The target was a bacterial PqqD family protein, or possibly one domain of it, and the binder was a 114-residue nanobody. The site combined a strand and its flanking loops with neighbouring helices that carry both nonpolar and acidic side chains.

Target sequence: MTITSTSIFIPNPACPVREIGEGLVIMAPAGDMTHSLEDIGAFVWSHLDGQHDLEALADAVTAAYDVDRATAESDLKAFLADLLASGLVQAVD

Starting nanobody: QVQLVESGGGLVQAEGSLRLSCLVSGDIPTVKDMGWYRQAPGKQREFVARIAPFLFKIYADSVRGRFTISKDNSKKTLYLQMGSLQPEDTAVYYCRLDTENDYWGQGTQVTVSS

A model of the two together, with the target as the first chain:
Amino acid sequence: MTITSTSIFIPNPACPVREIGEGLVIMAPAGDMTHSLEDIGAFVWSHLDGQHDLEALADAVTAAYDVDRATAESDLKAFLADLLASGLVQAVD
Amino acid sequence: QVQLVESGGGLVQAEGSLRLSCLVSGDIPTVKDMGWYRQAPGKQREFVARIAPFLFKIYADSVRGRFTISKDNSKKTLYLQMGSLQPEDTAVYYCRLDTENDYWGQGTQVTVSS
């Protein structure tokens, strides 16, 4: 799956999500894996609302965290690819 | 050019704990993620846990709630904290570094006695 600057993702509603401490635990659709998000990962997850493409997510990350734009974009692409491969998100467009 | 050395394995009683370490050394390329796999005698190597960018942690269901993956970038070390160990956790545990090439350690033996 190729993720572009205009790609938009939302959480997969089939995945149960539980808040644990200051992070999140998300169950895969097949129930064979448990996923944990905290800190910046949980921050990005909260922005997967159908209104943020990669560019908007990078704007949010660089505004909230001390990270340069190129690094944020590279890490976002990898992160979103992992979420997609794990079945935790689905593409909107 | 990249070397992964696991340590911290050993013999432990059921319900016990162990902490595995994986020291990453050498000329390290861009890392996609890091993880742990295990292989029991006569079985295929199976996924245990991995940590990806933004501290995204993924666990196999068989270890959920019992194992915790973490890393310390300053020490170039990946950890696996294993709690509530059971005999079925007995295996050789391998560290993996996922880059443009796959790198694997030589493994560390974990043996859980009943």
């Amino acid at each position: 799956m190729t993720i572009t600057s205009t790609s938009i993702f939302i959480p997969n509603p089939a995945c149960p999500v539980r808040e644990i401490g200051e992070g999140l635990v998300i169950m895969a659709p097949a129930g064979d894996m448990t996923h944990s998000l905290e800190d910046i990962g949980a921050f990005v997850w909260s922005h997967l609302d159908g209104q943020h493409d990669l560019e908007a997510l990078a704007d949010a990350v660089t505004a909230a965290y001390d990270v340069d734009r190129a690094t944020a974009e590279s890490d976002l692409k990898a992160f979103l690819a992992d979420l997609l491969a794990s079945g935790l998100v689905q593409a909107v467009d | 050019q990249v070397q992964l050395v696991e340590s911290g394995g050993g013999l432990v009683q059921a319900e016990g704990s162990l902490r595995l370490s994986c020291l990453v050394s050498g000329d390290i390329p861009t890392v996609k993620d890091m993880g742990w796999y295990r292989q029991a005698p006569g079985k295929q190597r199976e996924f245990v846990a991995r940590i990806a960018p933004f501290l995204f942690k993924i666990y196999a269901d068989s270890v959920r709630g019992r194992f915790t993956i973490s890393k310390d970038n300053s020490k170039k070390t990946l950890y696996l904290q294993m709690g509530s160990l059971q005999p079925e956790d007995t295996a050789v545990y391998y560290c993996r570094l996922d880059t443009e090439n796959d790198y694997w350690g030589q493994g560390t033996q974990v043996t859980v006695s009943s």

All structures and binding outcomes here were predicted by computation, and none was measured. Residues are numbered sequentially along each chain, not by an antibody scheme.

In the starting model, the nanobody's CDR2 lay along the target strand, with backbone hydrogen bonds from Lys57 to target Ser36 and from Tyr59 to target Thr34. Binder Phe54 sat among target Ile40, Val44, Asp75, Leu76 and Phe79. Binder Arg50 and Lys57 formed salt bridges with target Asp82 and Glu38, respectively. All changes below were made in the binder.

Round 1 introduced P53I and F56L in CDR2, and the design ranked better. Pro53 had touched target Asp75, whereas Ile53 also reached Ala78 and Phe79. Leu56 kept the phenylalanine's contacts with target His35, Leu37, Phe79 and Asp82 but gave up Leu83 and Leu88, and the salt bridge to Glu38 disappeared. Wider coverage of the helix by Ile53 may have helped, although the changes were not separated. Both were carried forward.

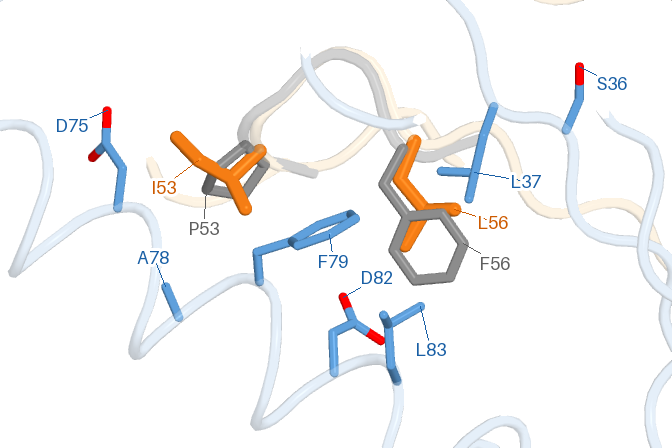
F56L and P53I near target Leu37, Asp75, Ala78 and Phe79, with old side chains in gray, new ones in orange and target residues in blue. Throughout, dashed lines are the polar contacts of just the one model drawn; the text counts only contacts that most of the models share.

Round 2 combined D33R in CDR1 with K57H and ranked worse than the best design so far. Arg33 replaced a like-charge approach to target Asp82 with a salt bridge, but binder Arg50 lost its own bridge to that residue and Leu56 lost contact with it. His57 preserved the backbone bond to Ser36. The new arginine may simply have displaced an existing partner.

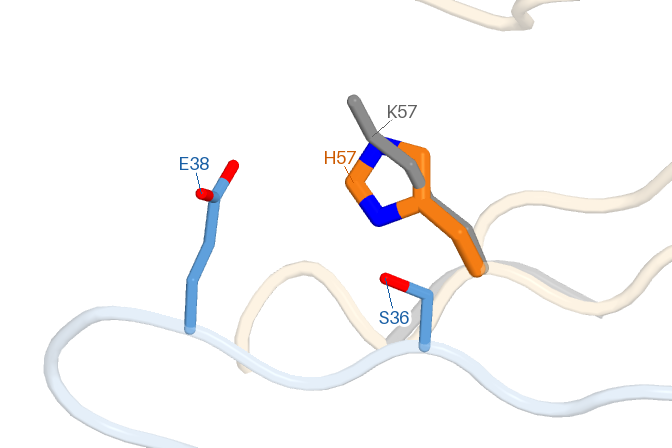
K57H beside target Ser36 and Glu38.

Round 3, with F54R and Y59W, ranked far lower. The complex could not be modelled with confidence, so new contacts could not be assigned. Putting a charge into the largely nonpolar pocket occupied by Phe54 was a plausible cause, though the larger ring at position 59, beside target Thr34, may have contributed.

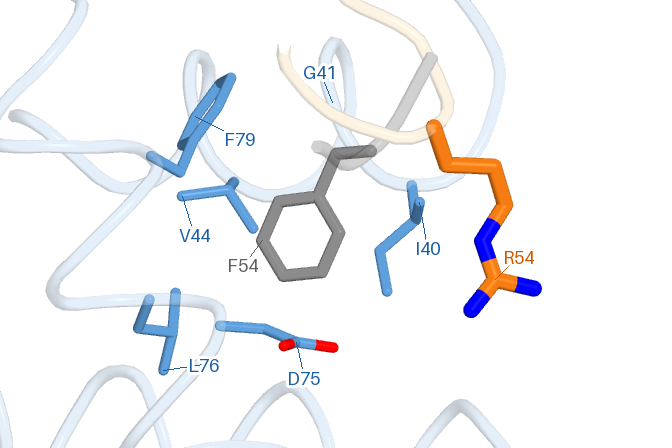
F54R laid onto the earlier design's pose, among target Ile40, Val44, Leu76 and Phe79.

In round 4, I53V, L56A, K57L and I58T left the ranking about level and were not kept. Val53 reached the same helix residues as isoleucine, and Leu57 maintained the backbone bond. Ala56 only grazed target Ser36, Leu37 and Phe79, while Thr58 stayed against Met33 and His35 and added a hydrogen bond to His35. Elsewhere, binder Phe54 gained target Gly41 and binder Arg64 lost target Met27. Gains and losses may have cancelled.

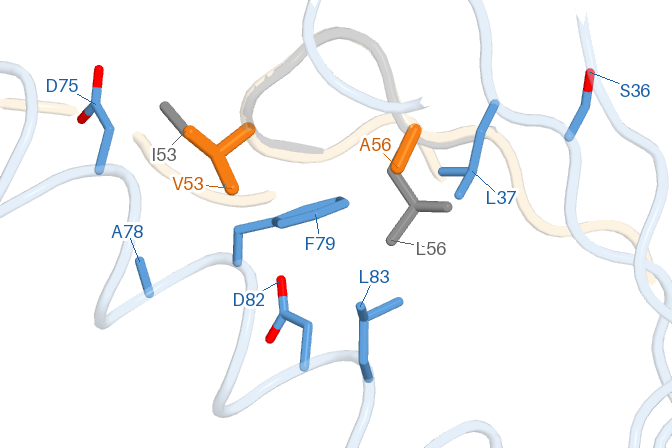
L56A and I53V near target Leu37, Asp75, Ala78 and Phe79.

Round 5 exchanged isomers through L56I and I58L, and ranked far worse. The old side chains had rested on target His35, with Leu56 also on Leu37 and Ile58 on Met33, but the variant gave no reliable binding pose. Because size and hydrophobicity were conserved, the result suggested sensitivity to side-chain branching at one or both positions.

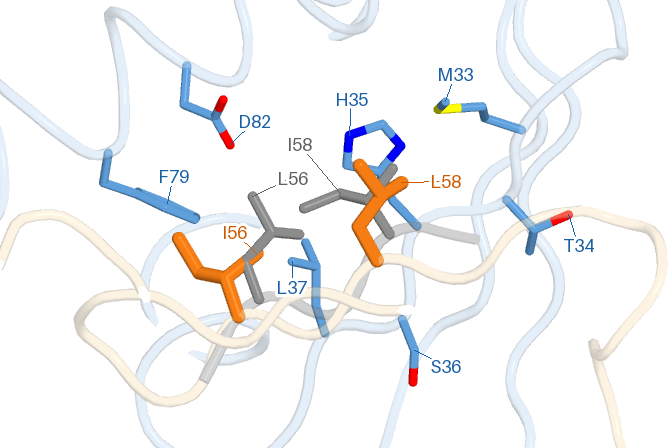
L56I and I58L alongside target Met33, His35 and Leu37.

Round 6 paired I53T with I58T and ranked far higher. Thr53 retained contact with target Asp75, Ala78 and Phe79. Thr58, branched like isoleucine but bearing a hydroxyl, again covered Met33 and His35 while hydrogen bonding to His35. That bond offered a likely explanation, especially as binder Leu56 lost contact with His35, Phe79 and Asp82, but neither threonine was tested alone. This became the best design so far.

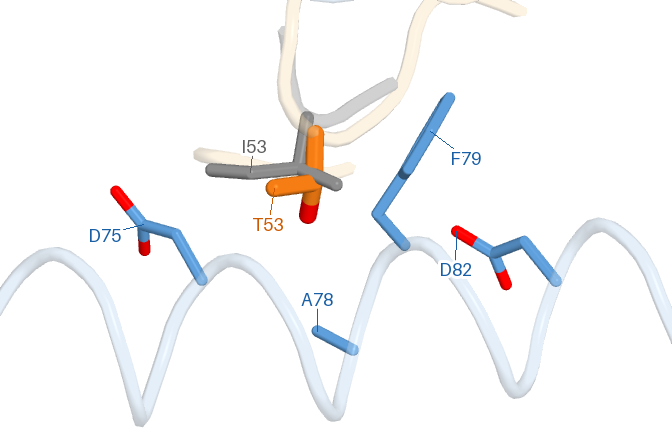
I53T against target Asp75, Ala78 and Phe79.

For round 7, T30Y in CDR1 joined T53I, L55N and K57L, and the design ranked better. Thr30 had made no persistent contact, whereas the longer Tyr30 hydrogen bonded to target Asp75. Ile53 lay on Asp75 and Phe79 without reaching Ala78, and binder Leu56 lost target Leu83. Asn55 only brushed Ser36, as leucine had, and Leu57 kept the backbone bond. The tyrosine bond was the clearest addition, though its share of the gain was unresolved. All four changes were carried forward.

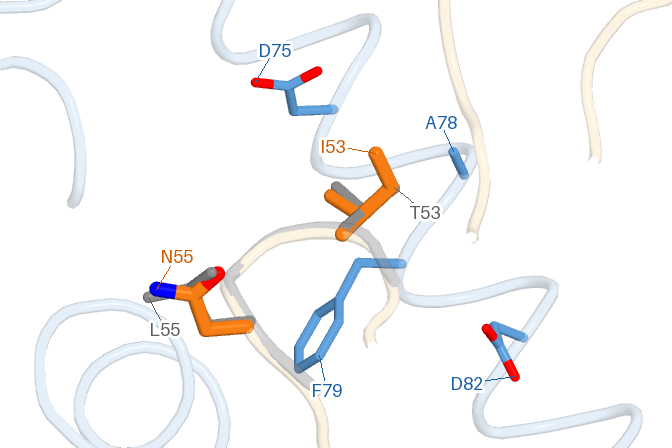
T53I and L55N, shown with target Asp75, Ala78, Phe79 and Asp82.

The round 8 changes, Y30L, R50K, F54L and L57T, ranked far below the best design so far. Leu30 and Lys50 had no lasting contacts, removing the hydrogen bond to target Asp75 and the salt bridge to Asp82. Leu54 reached only Ile40 and Phe79, suggesting an underfilled pocket, while Thr57 preserved the backbone bond. Added packing on Ala78 and Leu83 and relief of the like-charge approach to Asp82 evidently did not compensate.

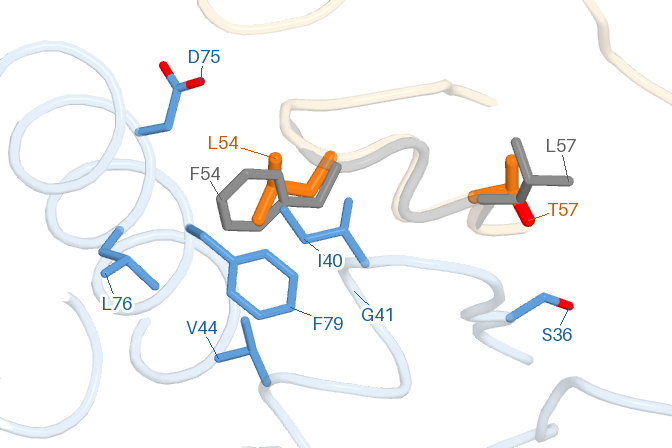
F54L and L57T with target Ser36, Ile40, Val44, Leu76 and Phe79.

Round 9 tested Y30F and L56W, which ranked lower. Without the hydroxyl, Phe30 lost the bond to target Asp75. Leu56 had been packing only on Leu37, whereas Trp56 hydrogen bonded to His35 and extended to Phe79, Asp82, Leu83, Ser86 and Leu88. Either the lost bond or the bulk of the indole could have offset this broader contact.

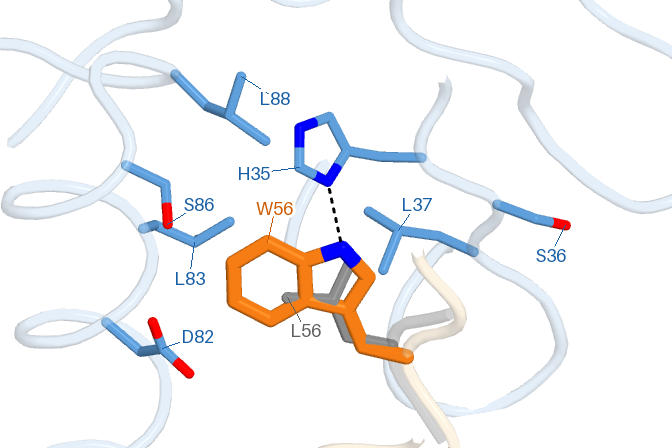
L56W among target His35, Leu37, Leu83, Ser86 and Leu88.

With Y30R and L56A, round 10 ranked far worse. Arg30 converted the hydrogen bond with target Asp75 into a salt bridge, while Ala56 exchanged packing on Leu37 for glancing contacts. Reduced nonpolar packing may have mattered. Ala56 had appeared without a net penalty in round 4, but there Thr58 arrived with it and could have masked a cost.

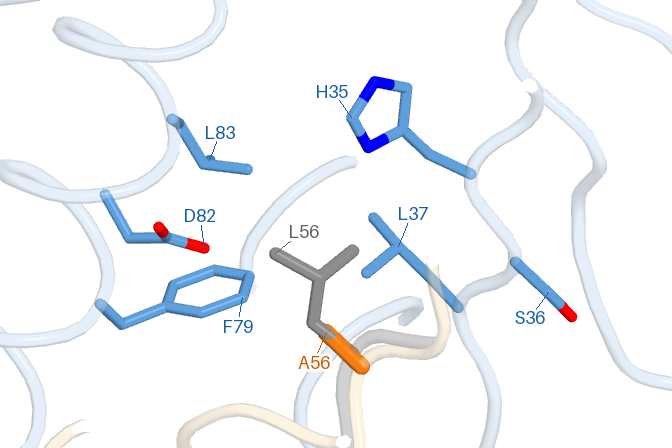
L56A near target His35, Leu37 and Phe79.

Round 11 made the conservative changes I53V and L56I and ranked worse. Val53 added target Ala78 to Asp75 and Phe79, and Ile56 added His35 to Leu37. These contacts did not explain the decline, although Ile56 had also been present in round 5.

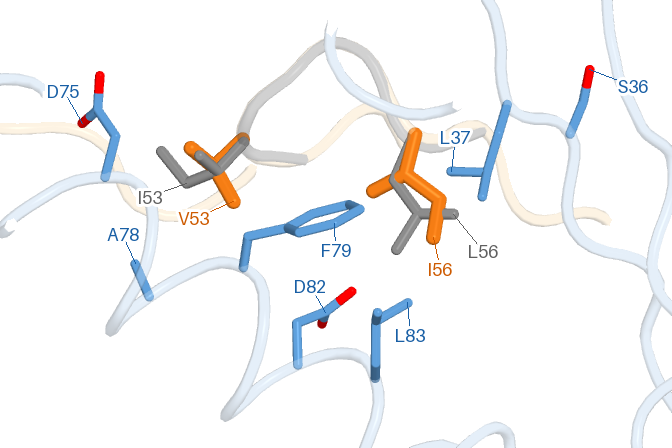
L56I and I53V beside target Leu37, Asp75, Ala78 and Phe79.

A far lower ranking followed Y30R, D33S, I53T and L56S in round 12. Arg30 bridged to target Asp75 and hydrogen bonded to Ser74, Ser33 removed the like charge near Asp82, and Thr53 kept the isoleucine's partners. Ser56, however, made only marginal contact around Leu37. The apparently improved charge pairing may have been outweighed by a small, polar residue beside a nonpolar surface.

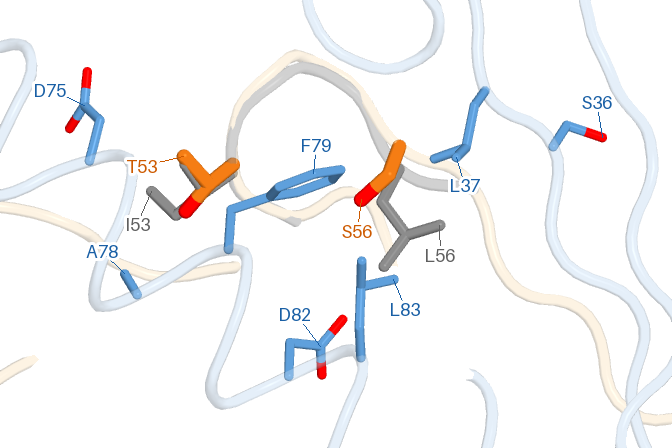
L56S and I53T near target Ser36, Leu37, Asp75 and Phe79.

Round 13 brought together R50Q, F54D, N55I and Y59L, and ranked far worse. No dependable pose emerged. Gln50 lacked the charge that had paired with target Asp82, and Asp54 would have put a carboxylate into the nonpolar pocket near Asp75. Both were plausible liabilities, but could not be distinguished from the changes beside Ser36 and Thr34.

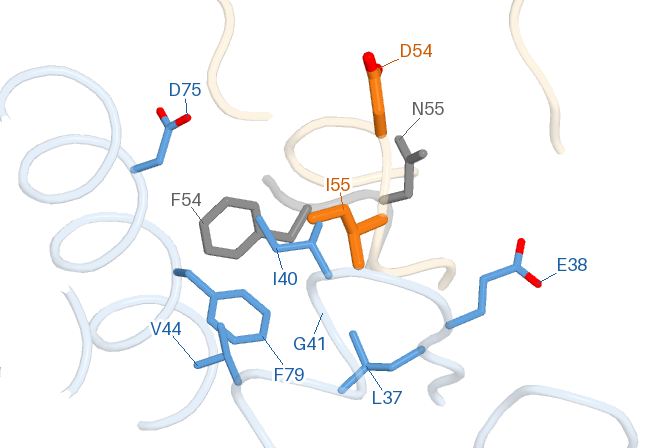
F54D and N55I laid onto the earlier design's pose, near target Leu37, Ile40, Val44, Asp75 and Phe79.

In round 14, Y30R, I53T, L56Y and T58I ranked lower. Arg30 again bridged to target Asp75, and Thr53 stayed on Asp75 and Phe79. Tyr56 packed more widely than leucine and hydrogen bonded to His35 and Ser86, while Ile58 retained its packing but lost the threonine's bond to His35. The result was consistent with a useful hydroxyl at position 58, without isolating it.

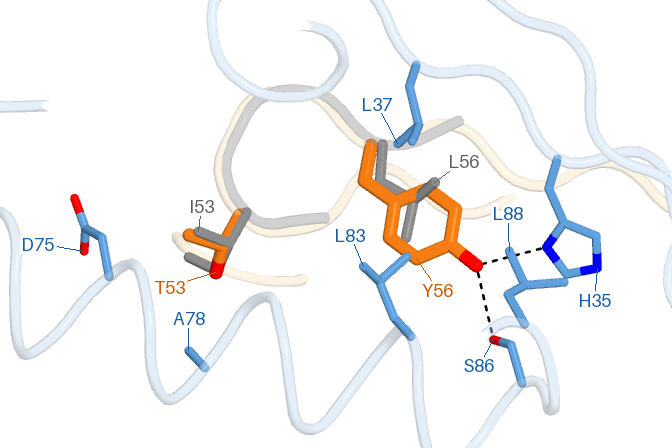
L56Y and I53T with target His35, Leu37, Asp75, Leu83 and Ser86.

Round 15 introduced Y30P and Y59F and ranked about the same, so neither was kept. Pro30 gave up the bond to target Asp75, binder Ile53 regained target Ala78, and Phe59 held the backbone bond to Thr34, which requires no side-chain hydroxyl. The Tyr30 bond therefore seemed dispensable in this combination, cautioning against crediting it alone for round 7.

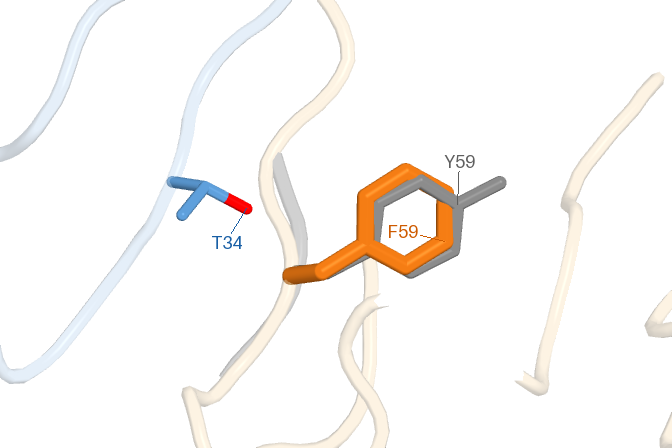
Y59F beside target Thr34.

Round 16, comprising R50Y, I53V, L56S and L57T, ranked far lower. Tyr50 touched and hydrogen bonded to target Asp82 but could not replace the arginine's charge. Ser56 scarcely met Ser36 and Leu37, while Val53 added Ala78 and Thr57 retained the backbone bond. The lost salt bridge and diminished packing at position 56 were the likeliest costs.

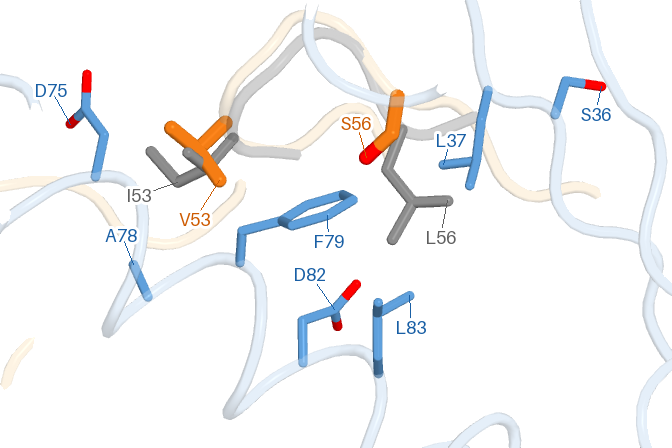
I53V and L56S near target Leu37, Asp75, Ala78 and Phe79.

The best design overall came from round 7. It differed from the start by T30Y, P53I, L55N, F56L, K57L and I58T, ranked far better, and had a confidently predicted interface.

Final nanobody: QVQLVESGGGLVQAEGSLRLSCLVSGDIPYVKDMGWYRQAPGKQREFVARIAIFNLLTYADSVRGRFTISKDNSKKTLYLQMGSLQPEDTAVYYCRLDTENDYWGQGTQVTVSS

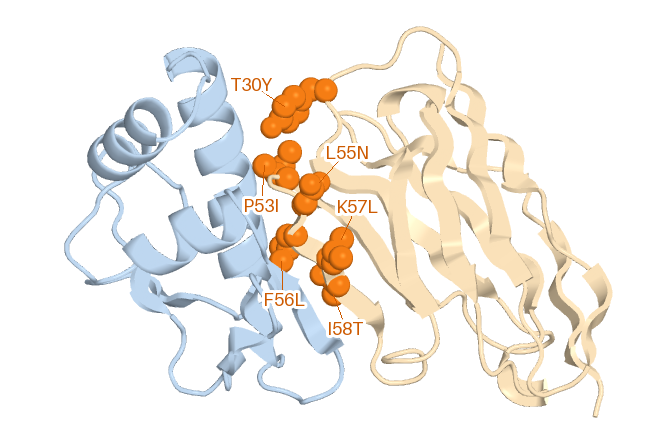
The whole final complex, with the target in pale blue, the binder in pale orange and side chains that differ from the start as orange spheres.

For this target, the predictions favored a CDR2 paired with the strand through the backbones of binder residues 57 and 59, with some freedom in their side chains. Framework Phe47, Asp61 and Arg64 supported it against target Met33, Asp32 and Thr34, respectively. The preferred side chains were an aromatic Phe54 in the pocket around target Ile40, Val44, Leu76 and Phe79, a medium-sized Leu56 on Leu37, a hydrogen-bonding Thr58 at His35 and a positively charged Arg50 opposite Asp82. Isoleucine or threonine at position 53 suited the helix surface, and Tyr30 offered a possibly optional bond to Asp75.

The predictions argued against charging or shrinking position 54, replacing Arg50, or adding a competing arginine at position 33. Smaller, bulkier or differently branched replacements for Leu56 never accompanied an improvement, and neither did Arg30 despite its salt bridge. These preferences were inferred from combined changes, and additional contacts alone did not ensure better predicted binding.